The target was a protein of the HicB family toxin-antitoxin system from Bacillota.

Target sequence: MLHIYPAIFYHQNDDSYTVIFPDLNHLATEGENLEDAMAMATDCLAGYIHTMKAEHTKLPAPTPLEQVDLSAEDEEGEDYSDERGRFVSLVSVDVESYARTHFNKSVKKTLSIPRWMNDLAVARSINFSKTLQNALRRELGIEA

Starting minibinder sequence: MSESEELVKLIFEIAKSGKSVTRFYRFFRKVLEKNGIKVVDFVPVFELISFGGRIPDVVDERLAKVLEKFSKLSEEQKKKILEFLREFLESN

Predicted starting complex, target first:
């Protein structure tokens, strides 16, 4: 199923493009040129929606293209005269298909643990992979 | 704590802080430019901030990309990034 959201593209003075999705918590990305920026926008849109679906969070309704305010993401008091231009475009992606081919698969790790630990864990039907991932998230300081 | 560990911690603390994503993007982009750091190499940081501290499979790939690029920076460049992140987190 296609997901479609408007995004504001900012053509910067160094020929890069900043892309911001006003409906998706101001999701921002950037590309070195227009083609790269659209690819980056597609990828981050897919990633954001994939994340929302995995957490069972309701997706916000997209703002109709014609109602998007080009100044919506401007900071008060900032000078935007350096920009080469701005426009609104739709970004679309089949998130399920994109995630299947682009988002990470697990890597396999070969580990050794004491036999007693293995035997007890197996007897309790412990999911080794999930347990390891939770422990690593704690050690990395990225636990939700 | 290593510089890479601090980087990851600060990104997630900022993402969970509820601070302005747009303000983060704008200021962080300026810090990267001022210090000769390619903005596109650190685009995944902007995306991670927007995810609000969520931890799905896609976050792992973005973190890996950021850590690879960060590891190749000079010590002065790493310092400037970490200083910005600390200051942003402490600011109102």
């Amino acid at each position: 199923m296609l997901h479609i959201y408007p995004a504001i593209f900012y053509h910067q003075n160094d020929d890069s493009y900043t892309v911001i999705f006003p409906d998706l918590n101001h999701l921002a990305t950037e590309g070195e040129n227009l083609e790269d920026a659209m690819a980056m926008a597609t990828d981050c849109l897919a990633g954001y929606i994939h994340t929302m679906k995995a957490e069972h969070t309701k997706l916000p309704a997209p703002t109709p293209l014609e109602q998007v305010d080009l100044s919506a993401e401007d900071e008060e008091g900032e000078d935007y005269s350096d920009e080469r231009g701005r426009f609104v475009s739709l970004v679309s992606v089949d998130v399920e298909s994109y995630a299947r081919t682009h988002f990470n698969k697990s890597v396999k790790k070969t580990l050794s643990i004491p036999r007693w630990m293995n035997d007890l864990a197996v007897a309790r039907s412990i999911n080794f992979s999930k347990t390891l991932q939770n422990a690593l998230r704690r050690e990395l300081g990225i636990e939700a | 704590m290593s510089e890479s560990e601090e980087l990851v911690k600060l990104i997630f603390e900022i993402a969970k802080s509820g601070k302005s994503v747009t303000r983060f993007y704008r200021f962080f982009r300026k810090v990267l430019e001022k210090n000769g750091i390619k903005v596109v190499d650190f685009v995944p940081v902007f995306e991670l901030i927007s995810f609000g501290g969520r931890i799905p499979d896609v976050v792992d790939e973005r973190l890996a990309k950021v850590l690879e690029k960060f590891s190749k920076l000079s010590e002065e460049q790493k310092k400037k990034i970490l200083e910005f992140l600390r200051e942003f987190l402490e600011s109102n």

Binding was never measured, and every structure and outcome described here is a computed prediction.

The first design carried S50A, which was predicted to leave the complex essentially unchanged. Position 50, in binder helix 3, hydrogen-bonded to target N25 through its backbone and rested against target L27. Alanine preserved both interactions, suggesting that the serine hydroxyl was dispensable. The starting sequence remained the template, meaning the best design so far, which was replaced only when a variant outperformed it.

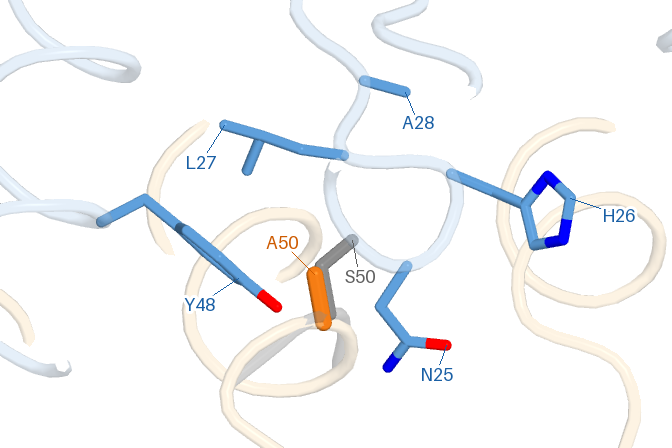
S50A beside target N25, H26, L27, A28 and Y48, with the old side chain gray, the new one orange and target residues blue. Dashes in these pictures mark polar contacts in a single prediction; a bond that most other predictions lack is treated as absent in the text.

When introduced together, Y25Q, R26G, R29F and L63Y were predicted to impair binding severely. In helix 2, Y25 had hydrogen-bonded to target T18 and E30, R26 had lain against target E75, and R29 had formed a salt bridge with target E30. L63, in helix 4, had only grazed target I142. The variant could not be placed reliably, perhaps because it gave up two positive charges facing an acidic surface and put a flexible glycine in a helix.

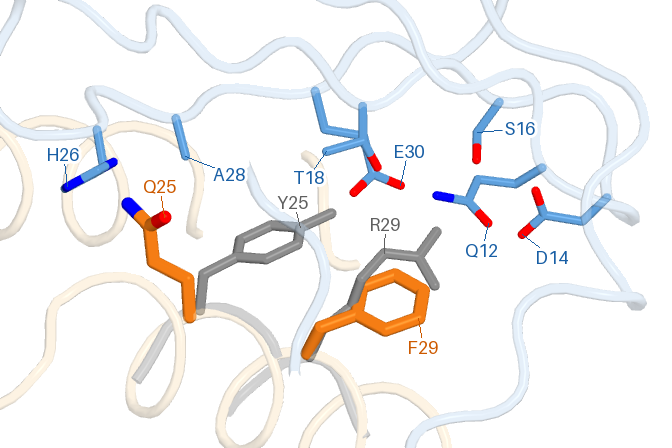
R29F and Y25Q, overlaid on the template's pose, near target Q12, S16, T18 and E30.

K16N, R26S, V43T and I55W had no net effect on predicted binding. In helix 1, N16 lost the lysine's hydrogen bond to the backbone of target E143, while in helix 3, T43 kept target T29 and E30 but no longer reached M40. S26 and the loop residue W55 made only glancing contacts. New packing of binder F12 against target E143 and A144 may have compensated.

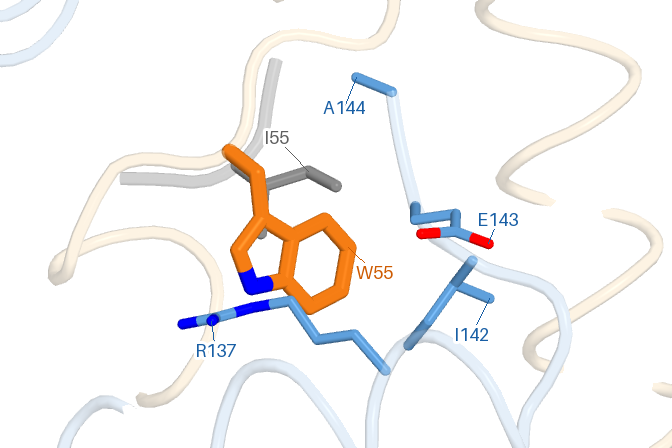
I55W with target R137, I142, E143 and A144.

The pair Y25I and F51N left the modelled complex about as stable as before. Isoleucine retained contact with target A28 but could not make the tyrosine's hydrogen bonds, and N51, in helix 3, scarcely reached target Y48, where phenylalanine had packed. Neither aromatic ring appeared essential in this template.

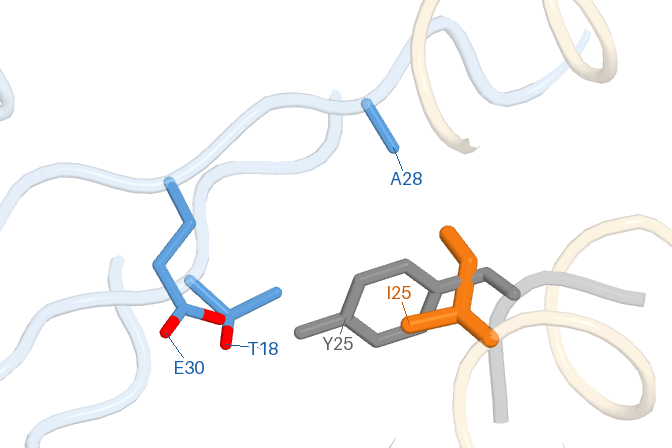
Y25I with target T18, A28 and E30.

Introducing F12R and V43A greatly improved predicted binding. F12 had packed against target I142, whereas R12 found no lasting partner. V43 had sat against target T29, E30 and M40, whereas A43 only brushed the target strand from A28 to E30. These local losses did not explain the gain. A smaller residue at 43 may have let the binder settle differently, since binder T22 gained a hydrogen bond to target E75 and binder F27 now met target E78. Neither mutation was tested alone, and both entered the template.

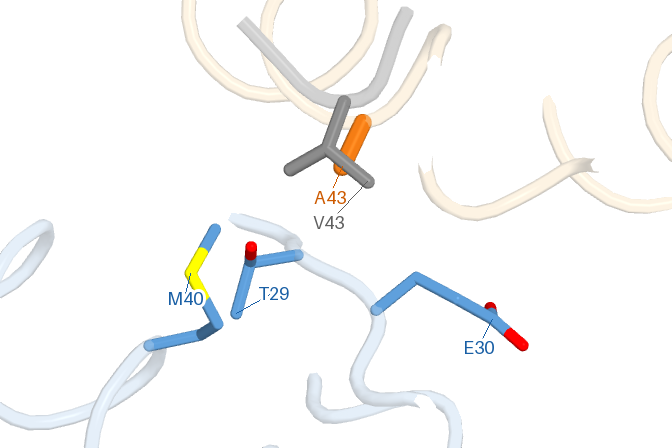
V43A with target T29, E30 and M40.

S20K with E47D sharply weakened predicted binding. The loop residue S20 had hydrogen-bonded to target E75, and lysine formed no stable replacement despite its complementary charge. In helix 3, D47 kept the backbone hydrogen bond with target A28 and the contact with target C44 but, being one methylene shorter, no longer packed against target L27. Either loss could have contributed, and the design was set aside.

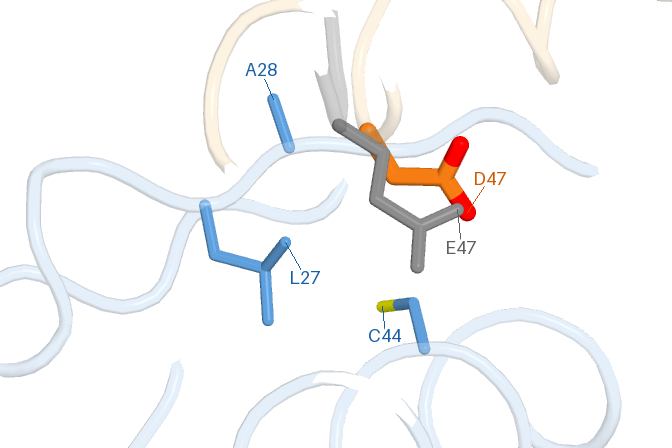
E47D with target L27, A28 and C44.

The combination of S20V, R29V, F46E and F51R strongly destabilized the modelled complex, leaving no dependable binding orientation. It removed the hydroxyl that had bonded to target E75 and the arginine that had paired with target D14 and E30. It also put charges where F46, in helix 3, had covered target A28 and where F51 had met target Y48 and T51. Burying charge is costly and probably added to the damage.

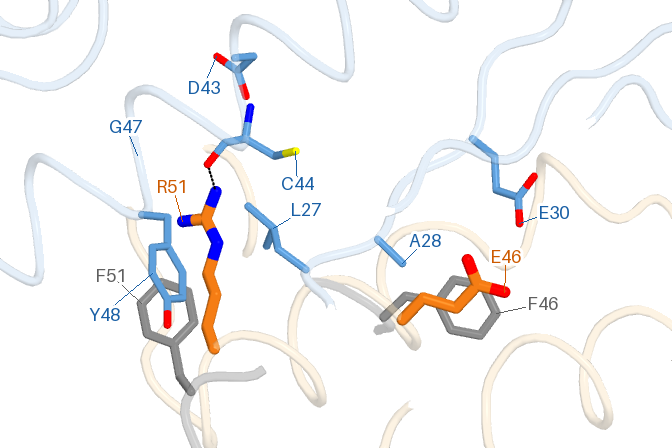
F51R and F46E with target L27, A28, E30, G47 and Y48.

When placed in the template, T22D and F46R were predicted to impair binding heavily, and the binder's position became uncertain. T22, in helix 2, had hydrogen-bonded to target E75 and the backbone of target E73, an acidic loop likely to repel aspartate. Arginine at 46 again replaced a nonpolar contact with target A28 by a charged group. Their separate effects were not resolved.

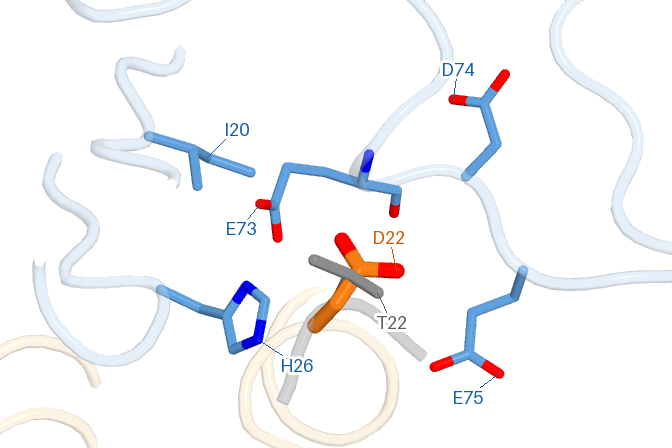
T22D with target I20, H26, E73, D74 and E75.

F27K alone weakened predicted binding. The phenylalanine, in helix 2, had leaned against target E78. Lysine might have formed a salt bridge there, but it made no persistent contact, so the lost packing plausibly accounted for the decline in this template.

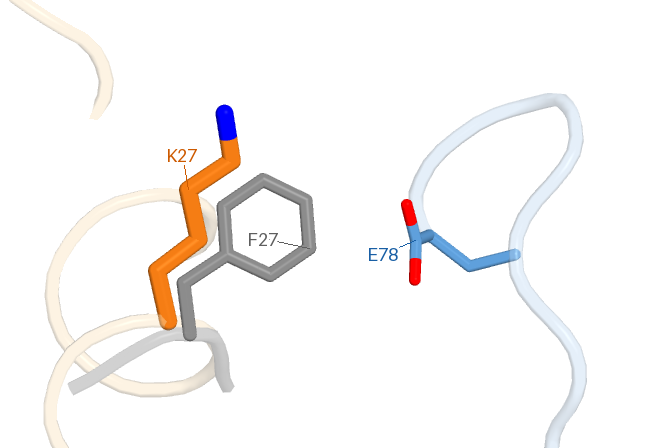
F27K beside target E78.

Together, R26P, A43M, E47N and V58I were predicted to destabilize the complex greatly, and no reliable arrangement emerged. R26 had hydrogen-bonded to target Y80, and proline could both remove that bond and distort helix 2. Methionine added bulk close to the target strand, while asparagine shortened a side chain that had reached target L27 and C44. V58I, in helix 4 opposite target G47 and F103, was chemically the mildest change.

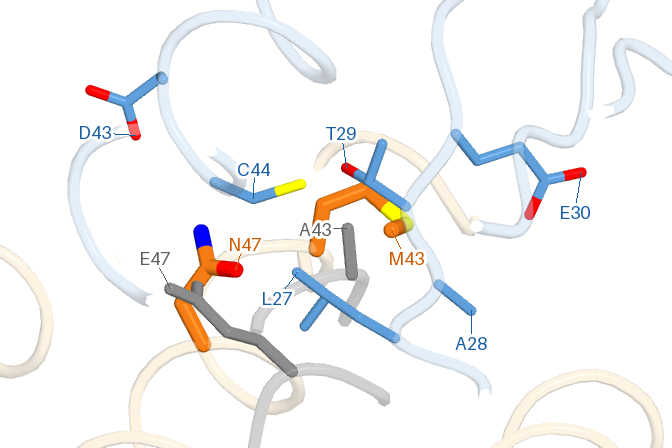
E47N and A43M with target L27, A28, T29, E30 and C44.

In the same template, A43L, E47D, S50L and R62M drastically impaired predicted binding. With no trustworthy model of the complex, only the old contacts offered clues. Leucines replaced small residues beside target N25 and the strand from L27 to E30, where they may have been crowded. Position 47 was shortened again, and methionine could not reproduce the salt bridge from R62, in helix 4, to target D43.

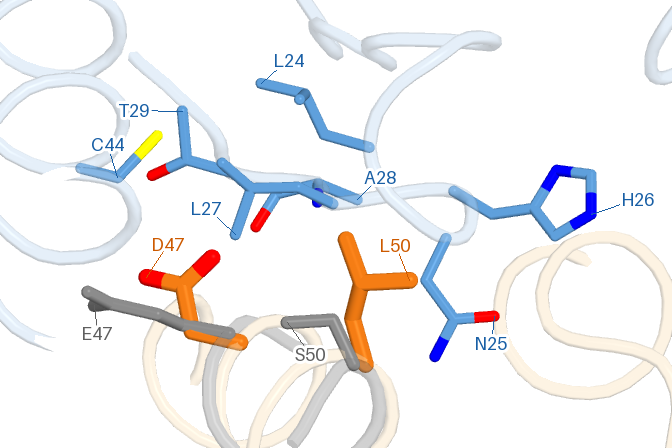
S50L and E47D, superimposed on the template's pose, near target N25, L27, A28 and C44.

V21T, Y25L, V39Y and S50L weakened predicted binding substantially, and this variant also lacked a well-defined position. In helix 2, V21 had contacted target H26, and Y25 had bonded to target T18 and E30. In helix 3, V39 had touched target E30, and S50 had touched target L27. Enlarging both of these helix 3 residues may have held the binder away from the strand. None of the mutations was kept.

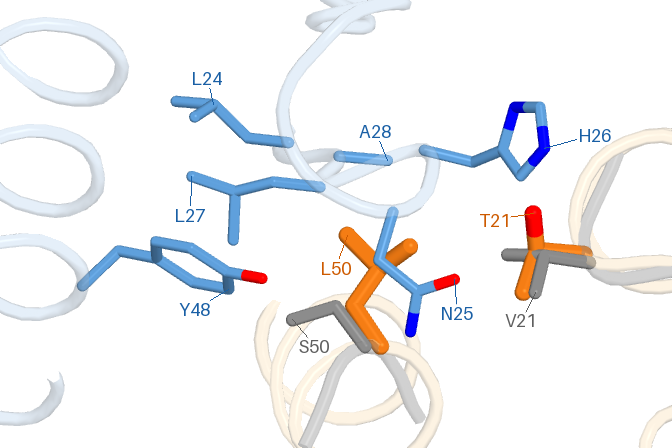
S50L and V21T, overlaid on the template's pose, near target L24, N25, H26 and L27.

P56S stabilized the modelled complex. Proline, in the loop before helix 4, had simply rested on target T51. Serine kept that contact and added a hydrogen bond to the threonine, a plausible source of the gain. Contacts shifted elsewhere too: binder R12 reached the backbone of target I142, and binder R23 formed a salt bridge with target E75 as binder S20 and T22 lost their bonds to it. This design became the template.

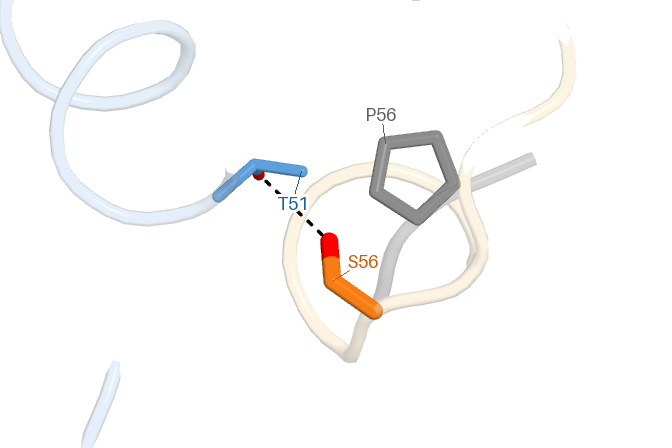
P56S beside target T51.

When added to this binder, F27P, V39L, F51R and L63I were predicted to impair binding severely. L39 and I63 preserved contacts with target E30 and I142, respectively. R51 hydrogen-bonded to target T51 and the backbone of target G47, but lost the ring's packing on target L27, and binder E47 lost its hydrogen bonds to target A28 and T29. F27 had been only marginally in contact, so any harm from proline more likely came from disturbing helix 2.

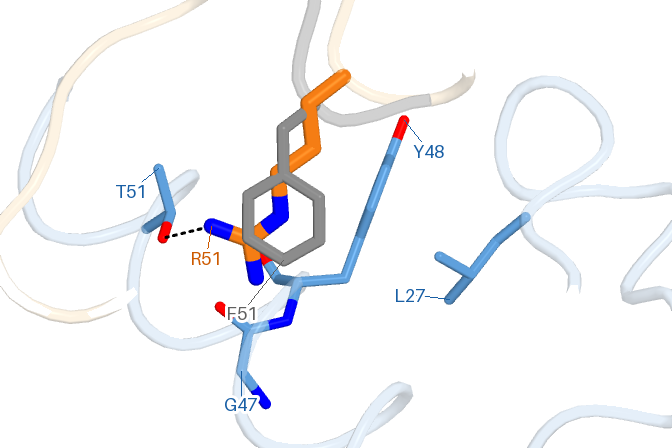
F51R with target L27, G47, Y48 and T51.

E47S with S50N greatly weakened predicted binding. E47 had packed against target L27, T29 and C44 and hydrogen-bonded to T29, but serine retained only the backbone bond with target A28. The larger N50 still found hydrogen bonds, to the backbone of target L24 and N25. The lost reach at 47 was a likely cause, although added bulk at 50 could not be excluded.

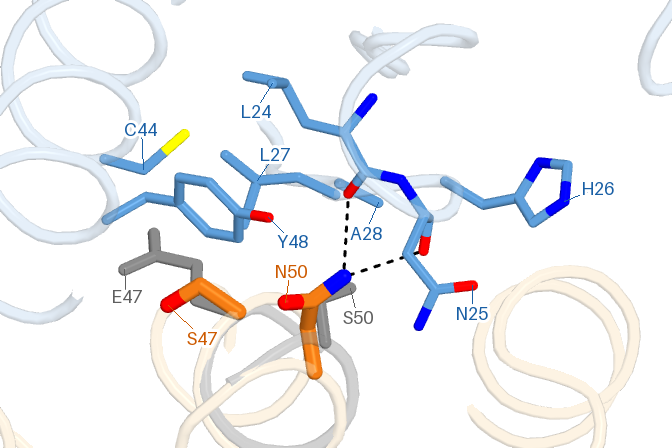
S50N and E47S with target L24, N25, L27, A28, C44 and Y48.

V21N left the predicted stability of the complex much the same. Valine's packing against target H26 gave way to hydrogen bonds with the side chain and backbone of target N25. Polar groups must shed water to form such bonds, which may explain the even exchange. The template kept valine.

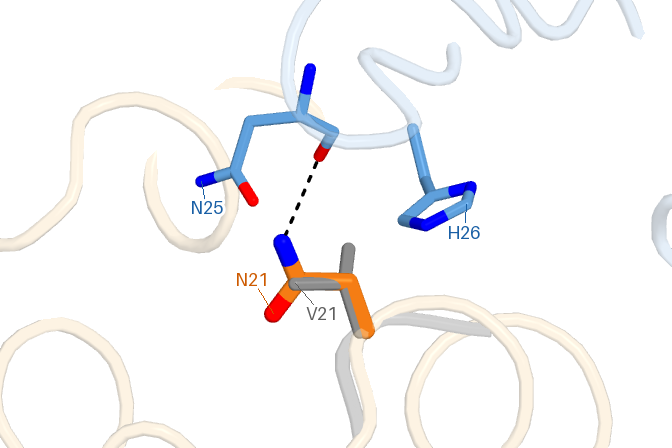
V21N with target N25 and H26.

Introducing Y25V, E47Q, D60E and L67I had no appreciable effect on predicted binding. V25 contacted target A28 in place of T18 and I20. Q47, similar in length to glutamate, still reached target L27 and C44 and bonded to target T29, suggesting that length mattered more than charge. In helix 4, E60 maintained the salt bridge with target R137, and I67 stayed against target G141. The template was unchanged.

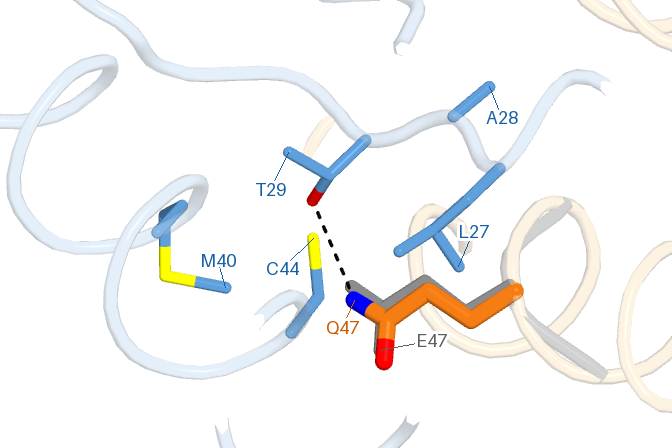
E47Q with target L27, A28, T29, M40 and C44.

R23K, Y25R, K30R and V58I made little difference to predicted binding and were not carried forward. K23 lost the salt bridge with target E75, whereas R30 preserved the one with target E78. R25 kept contact with target I20, and I58 added target H50 to its neighbors G47 and F103. Gains and losses apparently balanced.

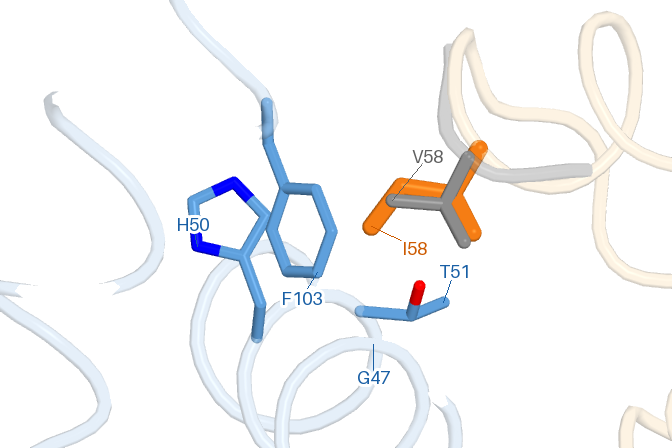
V58I with target G47, H50, T51 and F103.

Y25V, F27R, S50A and D60I together stabilized the modelled complex and were retained. V25 packed against target A28, and A50 kept its backbone bond to target N25 and its contact with target L27. I60 lay against target R137 without the former salt bridge. R27 had no lasting partner, but F27 had only skimmed target E78 in this template, so there was perhaps less to lose than with F27K. Elsewhere, binder R29 gained a salt bridge with target D14, and binder F46 reached target T29. These indirect changes may have helped, but no single mutation could be credited.

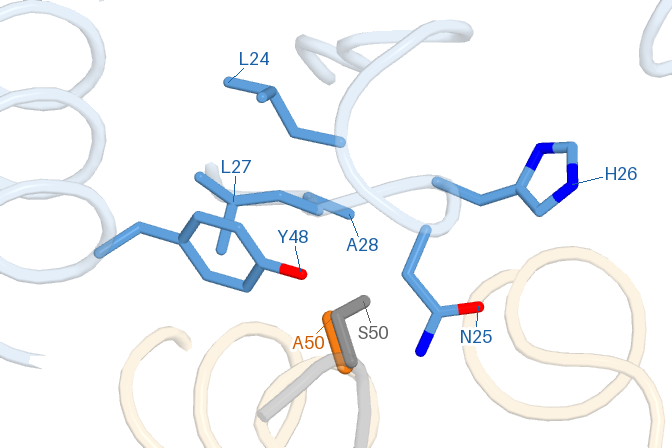
S50A with target L24, N25, H26, L27, A28 and Y48.

This design was the best of the series and was predicted to bind far better than the starting sequence, from which it differed by F12R, Y25V, F27R, V43A, S50A, P56S and D60I.

Final sequence: MSESEELVKLIREIAKSGKSVTRFVRRFRKVLEKNGIKVVDFAPVFELIAFGGRISDVVIERLAKVLEKFSKLSEEQKKKILEFLREFLESN

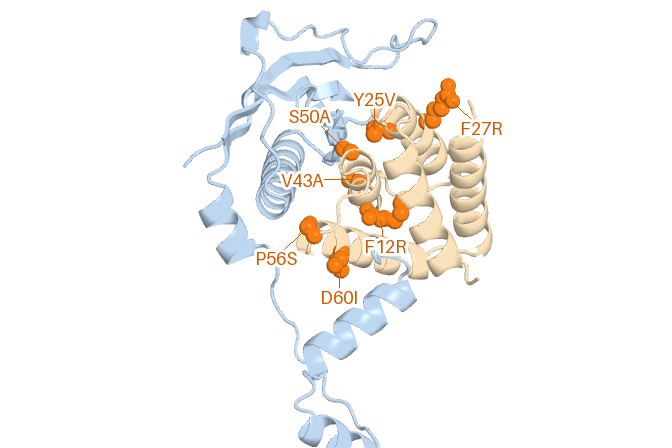
The final complex, with the target pale blue, the binder pale orange and side chains that differ from the start shown as orange spheres.

Overall, the predictions favored a binder whose helix 3 fitted closely along the target strand from L27 to E30. That meant small residues at binder positions 43 and 50, phenylalanine at 46, and a side chain as long as glutamate or glutamine at 47. F51 packed against the target helix bearing Y48, although asparagine was tolerated in one design. In the following loop, serine at 56, able to hydrogen-bond to target T51, gave the only gain traced to a single mutation.

Around this core, the favored models set binder R23, R26 and R29 against the target's acidic E75, D74, D14 and E30, and paired binder R54 and R62 with target E55 and D43. Nonpolar residues at binder positions 58, 63 and 67 covered target F103, I142 and L140. Binder positions 21 and 25 accepted both polar and nonpolar side chains.

The predictions disfavored designs with bulky residues at binder position 43 or 50, shorter ones at 47, charge at 46 or 51, aspartate at 22, or proline within helix 2, although all of these were seen only alongside other mutations. Lysine at 27 was unfavorable on its own, a sign that positive charge near this acidic target was not enough unless the side chain actually engaged a partner.